Biochemist: This site on a TetR family transcriptional regulator from Actinomycetes mixes greasy helical side chains with lysines, arginines and a loop offering backbone polar groups. A binder has to cover the hydrocarbon without stranding those polar groups away from water. We start from a 93-residue minibinder.

The target sequence is: MYAAYGNKEQLFRKALDRYGEGPAGYLPEAVRKPTARAVAEHLLRGAVLATTLPGRPAGCLSVQGALATGQSGEAAHKLLVEWRKQGEQRVRERFQAALDEGDLPPGTDPAALARYLFTVAYGVAVQAASGVPRERLQETVEIALRAWPA

The starting binder is: SKKELKKLALLSVENALFMIEEYGDPEYAEHYTLEAILILIAMADNEEALKEAEEIFEFALKVFKGGDATKENMEKIAKMLLKLIDEVFPGVN

How do they meet?

Structural biologist: All the structures here are computed, and each substitution's effect is inferred from how a model scores the interface, with nothing measured. The binder's second helix lays Leu34, Leu38, Ile41 and Ala42 along the target helix bearing Phe12 and Tyr19, and binder Glu35 hydrogen bonds to that tyrosine. The binder's first and third helices add flanking contacts.

Biochemist: What does F18Y/E54D do to the binder?

Structural biologist: It is predicted to be tolerated, with no real gain, so the starting design stays. In the third helix, Asp54 touches target Leu11 as glutamate did. In the first, Tyr18 loses phenylalanine's faint contact with target Pro54.

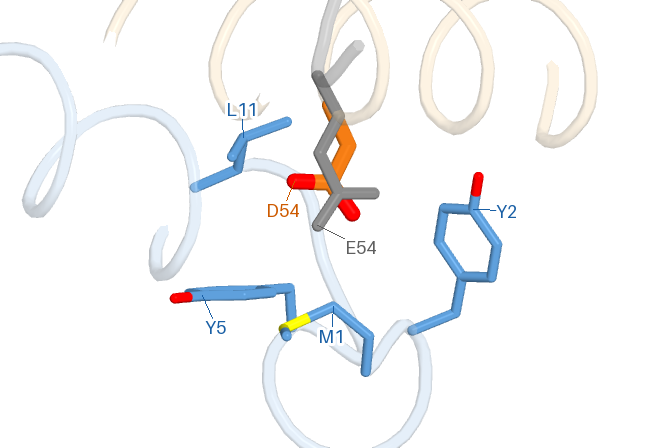
E54D near target Tyr5 and Leu11, with the old side chain gray, the new one orange and target residues blue. Dashes in these pictures mark polar contacts in a single prediction; some don't hold up in repeat predictions, and the text doesn't count them.

Biochemist: And E27Q/F57V?

Structural biologist: The score is essentially unchanged, and neither is kept. Binder residue 27 still meets target Pro23. Val57 retains target Leu11 and Lys14 but, unlike the larger phenylalanine, does not reach Ala15 or Arg18.

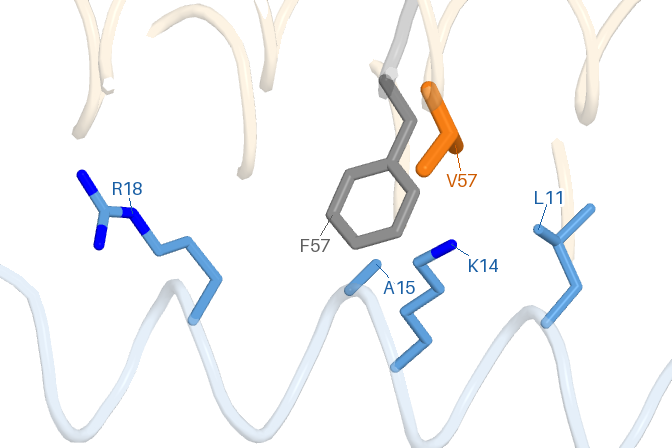
F57V beside target Leu11, Lys14, Ala15 and Arg18.

Biochemist: What about E54K/F57Y?

Structural biologist: The modelled interface improves, making this the best design so far. Lys54 still rests on target Leu11, while Tyr57 keeps Leu11 and Ala15 but leaves Lys14 and Arg18. Elsewhere, binder Asn15 gains target Leu53, and binder Glu35 trades target Val63 for Leu61. The local contacts do not explain the gain, and neither substitution can take sole credit.

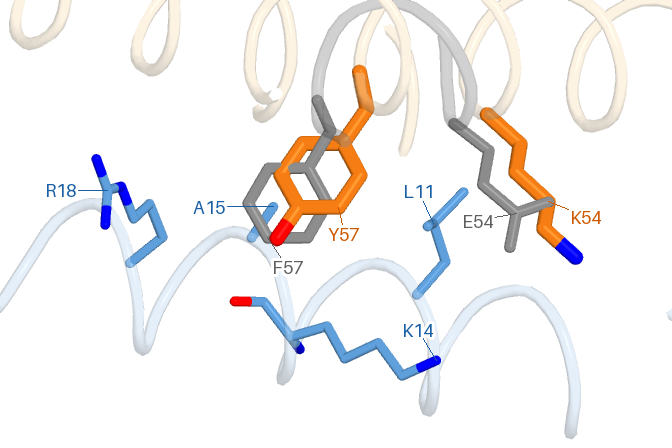
F57Y and E54K with target Leu11, Lys14, Ala15 and Arg18.

Biochemist: How does L5W/L8M fare in the first helix?

Structural biologist: It scores about level with the best design so far and is not adopted. Trp5 extends beyond target Ala68 to Gln64, Gly65 and Leu80. Met8 settles against target Cys60, Leu61 and Gln64, where leucine made only glancing contact. Covering more surface here brings no evident reward.

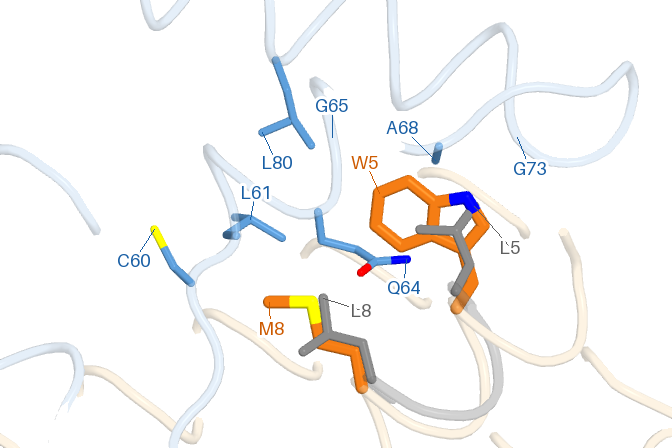
L5W and L8M among target Cys60, Leu61, Gln64, Gly65, Ala68 and Leu80.

Biochemist: What happens with E14S/Y23F/Y32F/K65R?

Structural biologist: That set is predicted to be damaging and is dropped. Ser14 loses glutamate's salt bridge to target Arg56, and binder Asn15 loses its hydrogen bond to that arginine. Phe23 has no stable partner, Phe32 adds packing against Arg56, and Arg65 remains near the like charge of target Arg18. The lost polar bonds are a plausible cause, though none is isolated.

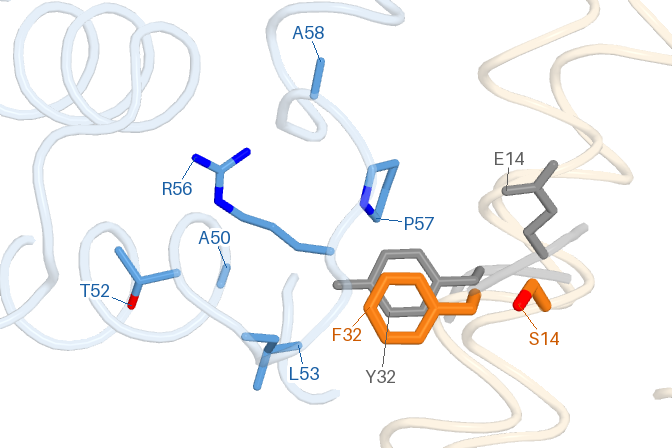
Y32F and E14S near target Leu53, Arg56, Pro57 and Ala58.

Biochemist: And M43Y/K54L?

Structural biologist: This design is inferior by the score, so it is set aside. Met43 only grazed target Lys8, whereas Tyr43 reaches Leu67 and Ser72. Leu54 keeps the contact with target Leu11. The binder shifts and its Glu14 loses the bridge to target Arg56, which may outweigh the new packing.

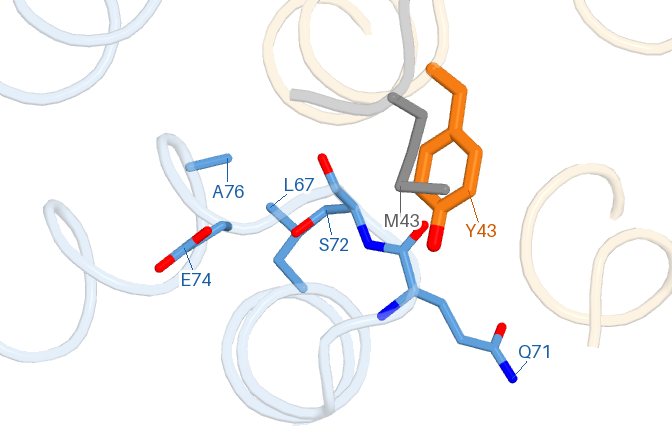
M43Y with target Leu67, Gln71 and Ser72.

Biochemist: What comes of L5V/E27S/Y32M/L38A?

Structural biologist: The modelled interface deteriorates sharply, and nothing is retained. Binder Leu38 sat among target Phe12, Ala15, Leu16, Tyr19 and Leu61, but alanine reaches only Phe12. The binder repositions: Val5 moves from target Ala68 to Ala66, Ser27 leaves target Pro23, and Met32 exchanges target Leu53 for Arg56. An underfilled hydrophobic pocket probably contributes.

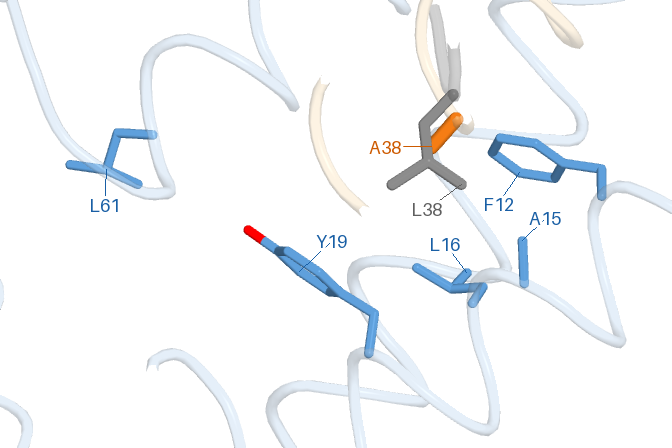
L38A amid target Phe12, Ala15, Leu16, Tyr19 and Leu61.

Biochemist: How about Y32L/L34I/E35D/L50F?

Structural biologist: It is far inferior by the score and is discarded. The binder cannot be placed reliably, so there are no new contacts to interpret. Previously, its Leu34 and Glu35 both met target Tyr19, its Tyr32 met Leu53, and its Leu50 met Asn7 and Lys8. Aspartate may be too short for the Tyr19 hydrogen bond, but that is conjecture.

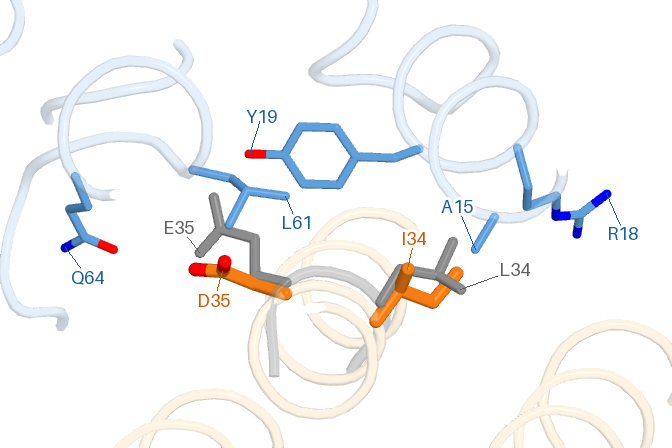
E35D and L34I near target Arg18, Tyr19 and Leu61.

Biochemist: What does L11V/L50F give?

Structural biologist: The pair is predicted to be tolerated, leaving the best design so far in place. Val11 loosens the binder's contact with target Pro57, while Phe50 adds target Leu11 to Asn7 and Lys8. This suggests L50F alone does not explain the previous design's collapse.

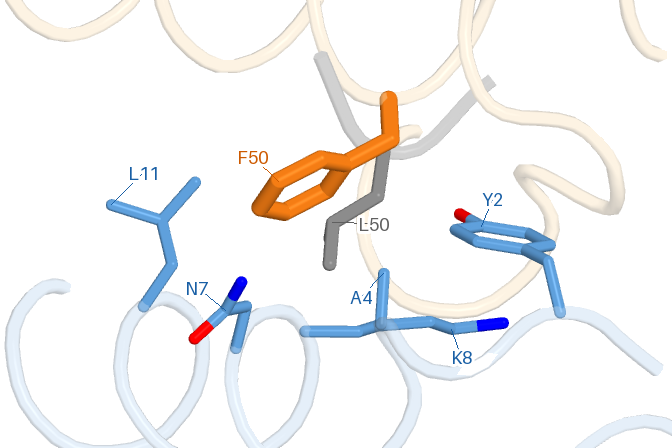
L50F beside target Asn7, Lys8 and Leu11.

Biochemist: And Y23L/E35F?

Structural biologist: Here the modelled interface deteriorates, and the pair is left behind. Phe35 touches target Leu61 but loses both the packing and the hydrogen bond with Tyr19. Leu23 gives up only a marginal contact with target Pro54, so I suspect position 35, where the ring offers the tyrosine hydroxyl no comparable partner.

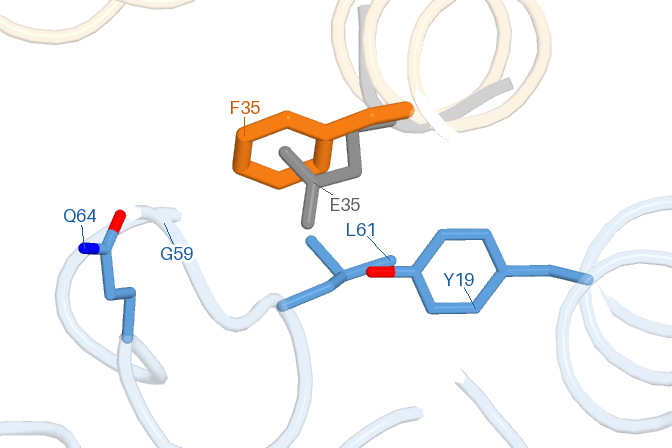
E35F with target Tyr19, Gly59, Leu61 and Gln64.

Biochemist: What is the result of L8A/E14Q/F18W/E30D?

Structural biologist: It is predicted to be damaging and is not kept. Asp30 preserves the salt bridge to target Arg18, Trp18 adds target Gly55 to Arg56, and Ala8 loses already slight contacts. Neutral Gln14 no longer pairs with target Arg56. As with serine there, the missing charge may matter.

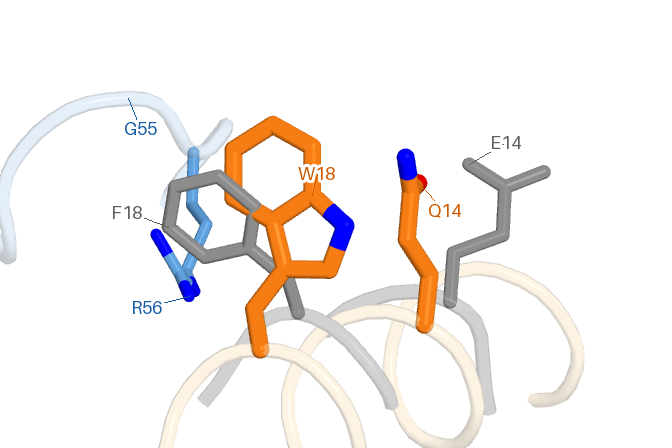
F18W and E14Q beside target Gly55 and Arg56.

Biochemist: What about I41R/A42F, toward the end of the second helix?

Structural biologist: That design is greatly inferior by the score and goes no further. Both original residues lay against target Phe12, with binder Ile41 also covering target Leu11 and binder Ala42 making a backbone hydrogen bond to target Lys8. No trustworthy arrangement emerges afterward. Charge and bulk may be hard to fit on this close-packed nonpolar patch.

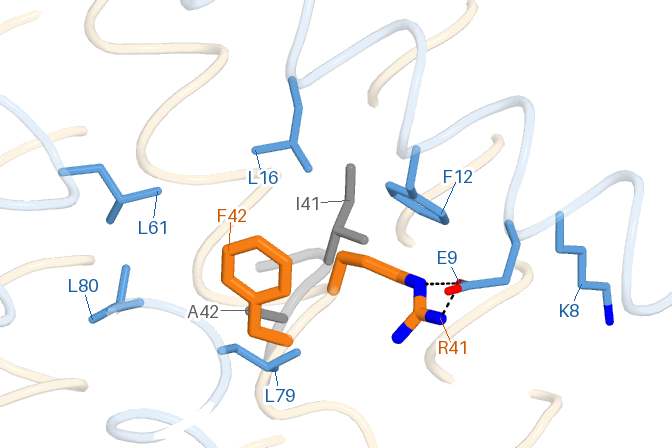
A42F and I41R near target Lys8, Phe12 and Leu16.

Biochemist: And L11Y/E14T/Y32R/L38F?

Structural biologist: These are predicted to be severely damaging, and all are dropped. The binder shifts, and Phe38 keeps target Ala15, Leu16 and Tyr19 but misses Phe12 and Leu61. Tyr11 moves from target Pro57 to Arg56, Thr14 loses the salt bridge, and Arg32 merely brushes the target loop. Together with the alanine variant, this suggests the pocket suits leucine's shape, although both designs carry other substitutions.

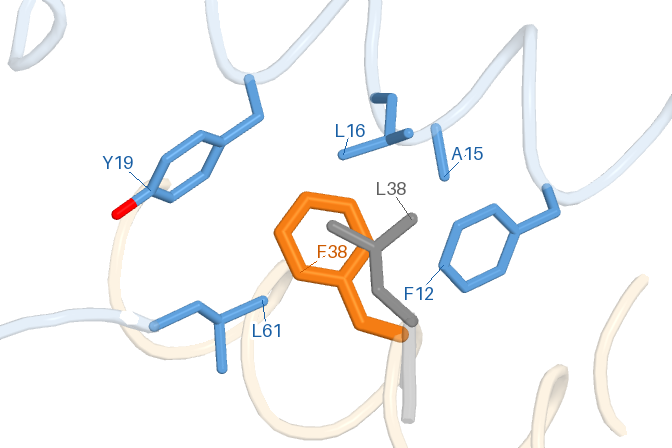
L38F amid target Phe12, Ala15, Leu16, Tyr19 and Leu61.

Biochemist: How does E35Q/L50A turn out?

Structural biologist: It is predicted to be advantageous and becomes the best design so far. Gln35 preserves the hydrogen bond to target Tyr19 and the packing against Tyr19 and Leu61, while Ala50 withdraws from target Asn7 and Lys8. New hydrogen bonds join binder Asn15 to the backbone of target Ala58, and the backbone of binder Ile41 to target Lys8. Glutamine may offer glutamate's reach without the cost of burying a charge, or alanine may allow closer seating.

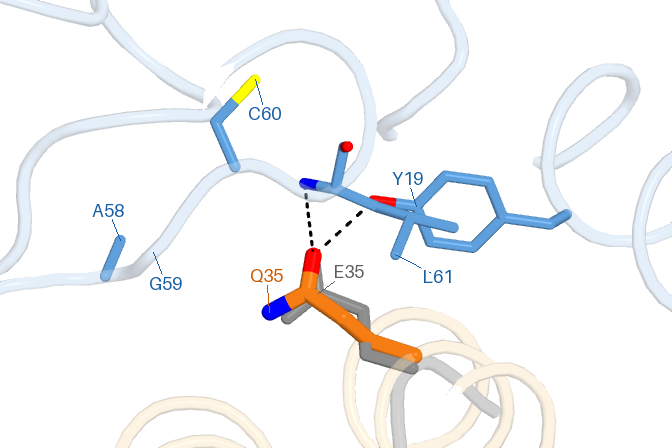
E35Q with target Tyr19, Ala58 and Leu61.

Biochemist: What follows from L5A/F18Y/E27D/Y57F?

Structural biologist: This design is superior by the score, and all its substitutions carry forward. Ala5 gives up target Ala68 and Thr69, Tyr18 stays against target Arg56, and Asp27 stays against target Pro23. The restored Phe57 adds target Lys14 to Leu11 and Ala15. These contacts offer no clear explanation for the gain.

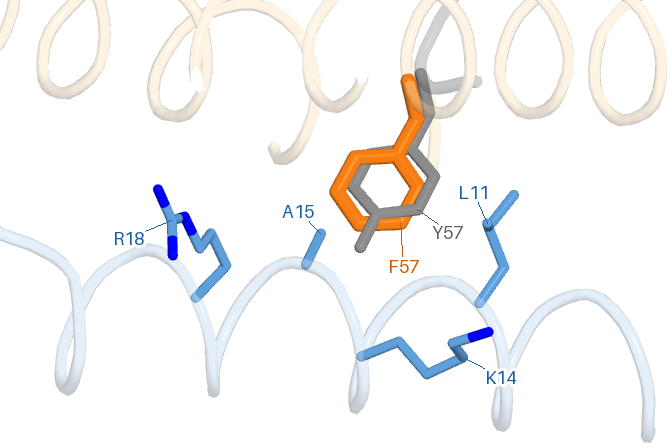
Y57F beside target Leu11, Lys14, Ala15 and Arg18.

Biochemist: And A5F/L8V/Q35L/A44Y?

Structural biologist: The modelled interface deteriorates greatly, so the set is rejected. Leu35 cannot hydrogen bond to target Tyr19, Val8 loses target Gly59 and Gln64, and binder Asn15 loses its hold on target Leu53, Arg56 and Pro57. Phe5 gains target Leu67, and Tyr44 adds packing to its backbone bond with target Lys8, apparently without compensating.

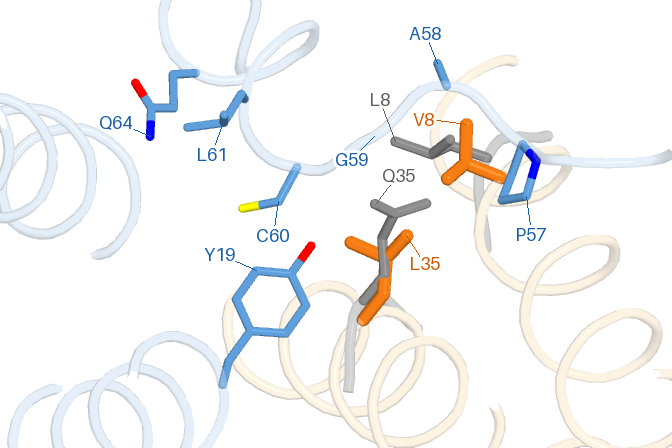
Q35L and L8V near target Tyr19, Ala58, Gly59, Cys60 and Gln64.

Biochemist: Which design is best overall?

Structural biologist: The one carrying L5A/F18Y/E27D/E35Q/L50A/E54K relative to the start. It is far superior to the starting design by the score, and its interface is confidently predicted.

Its sequence is: SKKEAKKLALLSVENALYMIEEYGDPDYAEHYTLQAILILIAMADNEEAAKEAKEIFEFALKVFKGGDATKENMEKIAKMLLKLIDEVFPGVN

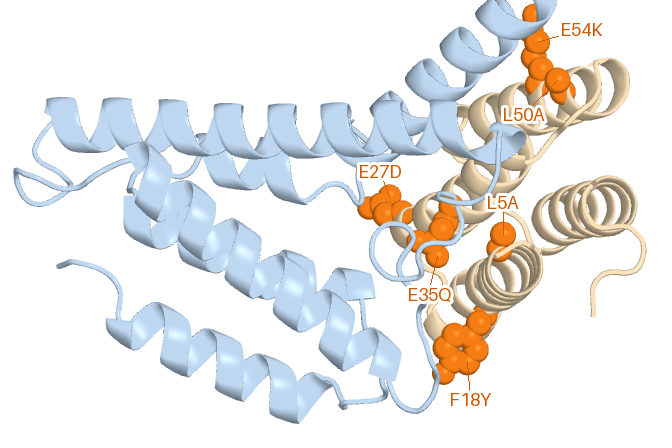
The whole final complex, with the target pale blue, the binder pale orange and side chains that differ from the start as orange spheres.

Biochemist: So what does this target want from a binder?

Structural biologist: The predictions favor a closely fitted nonpolar face on the second helix: Leu38 in the pocket between target Phe12 and Tyr19, flanked by binder Leu34, Ile41 and a small Ala42. Position 35 does best with a polar side chain long enough to hydrogen bond to target Tyr19, glutamine in the best design.

At the target loop, they favor an acidic binder Glu14 opposite Arg56, binder Asn15 bonding to that arginine and the nearby backbone, and binder Tyr32 against Leu53. Around the edges, the best design pairs its Glu30 with target Arg18, rests its Phe57 on target Leu11, and offers backbone hydrogen bonds to target Lys8. Binder positions 5 and 50 can be small.

Because the substitutions come in groups, each preference is an inference. Still, the predictions argue against shrinking or enlarging binder Leu38, making position 35 hydrophobic, removing the charge at 14, or crowding 41 and 42 with charge and bulk.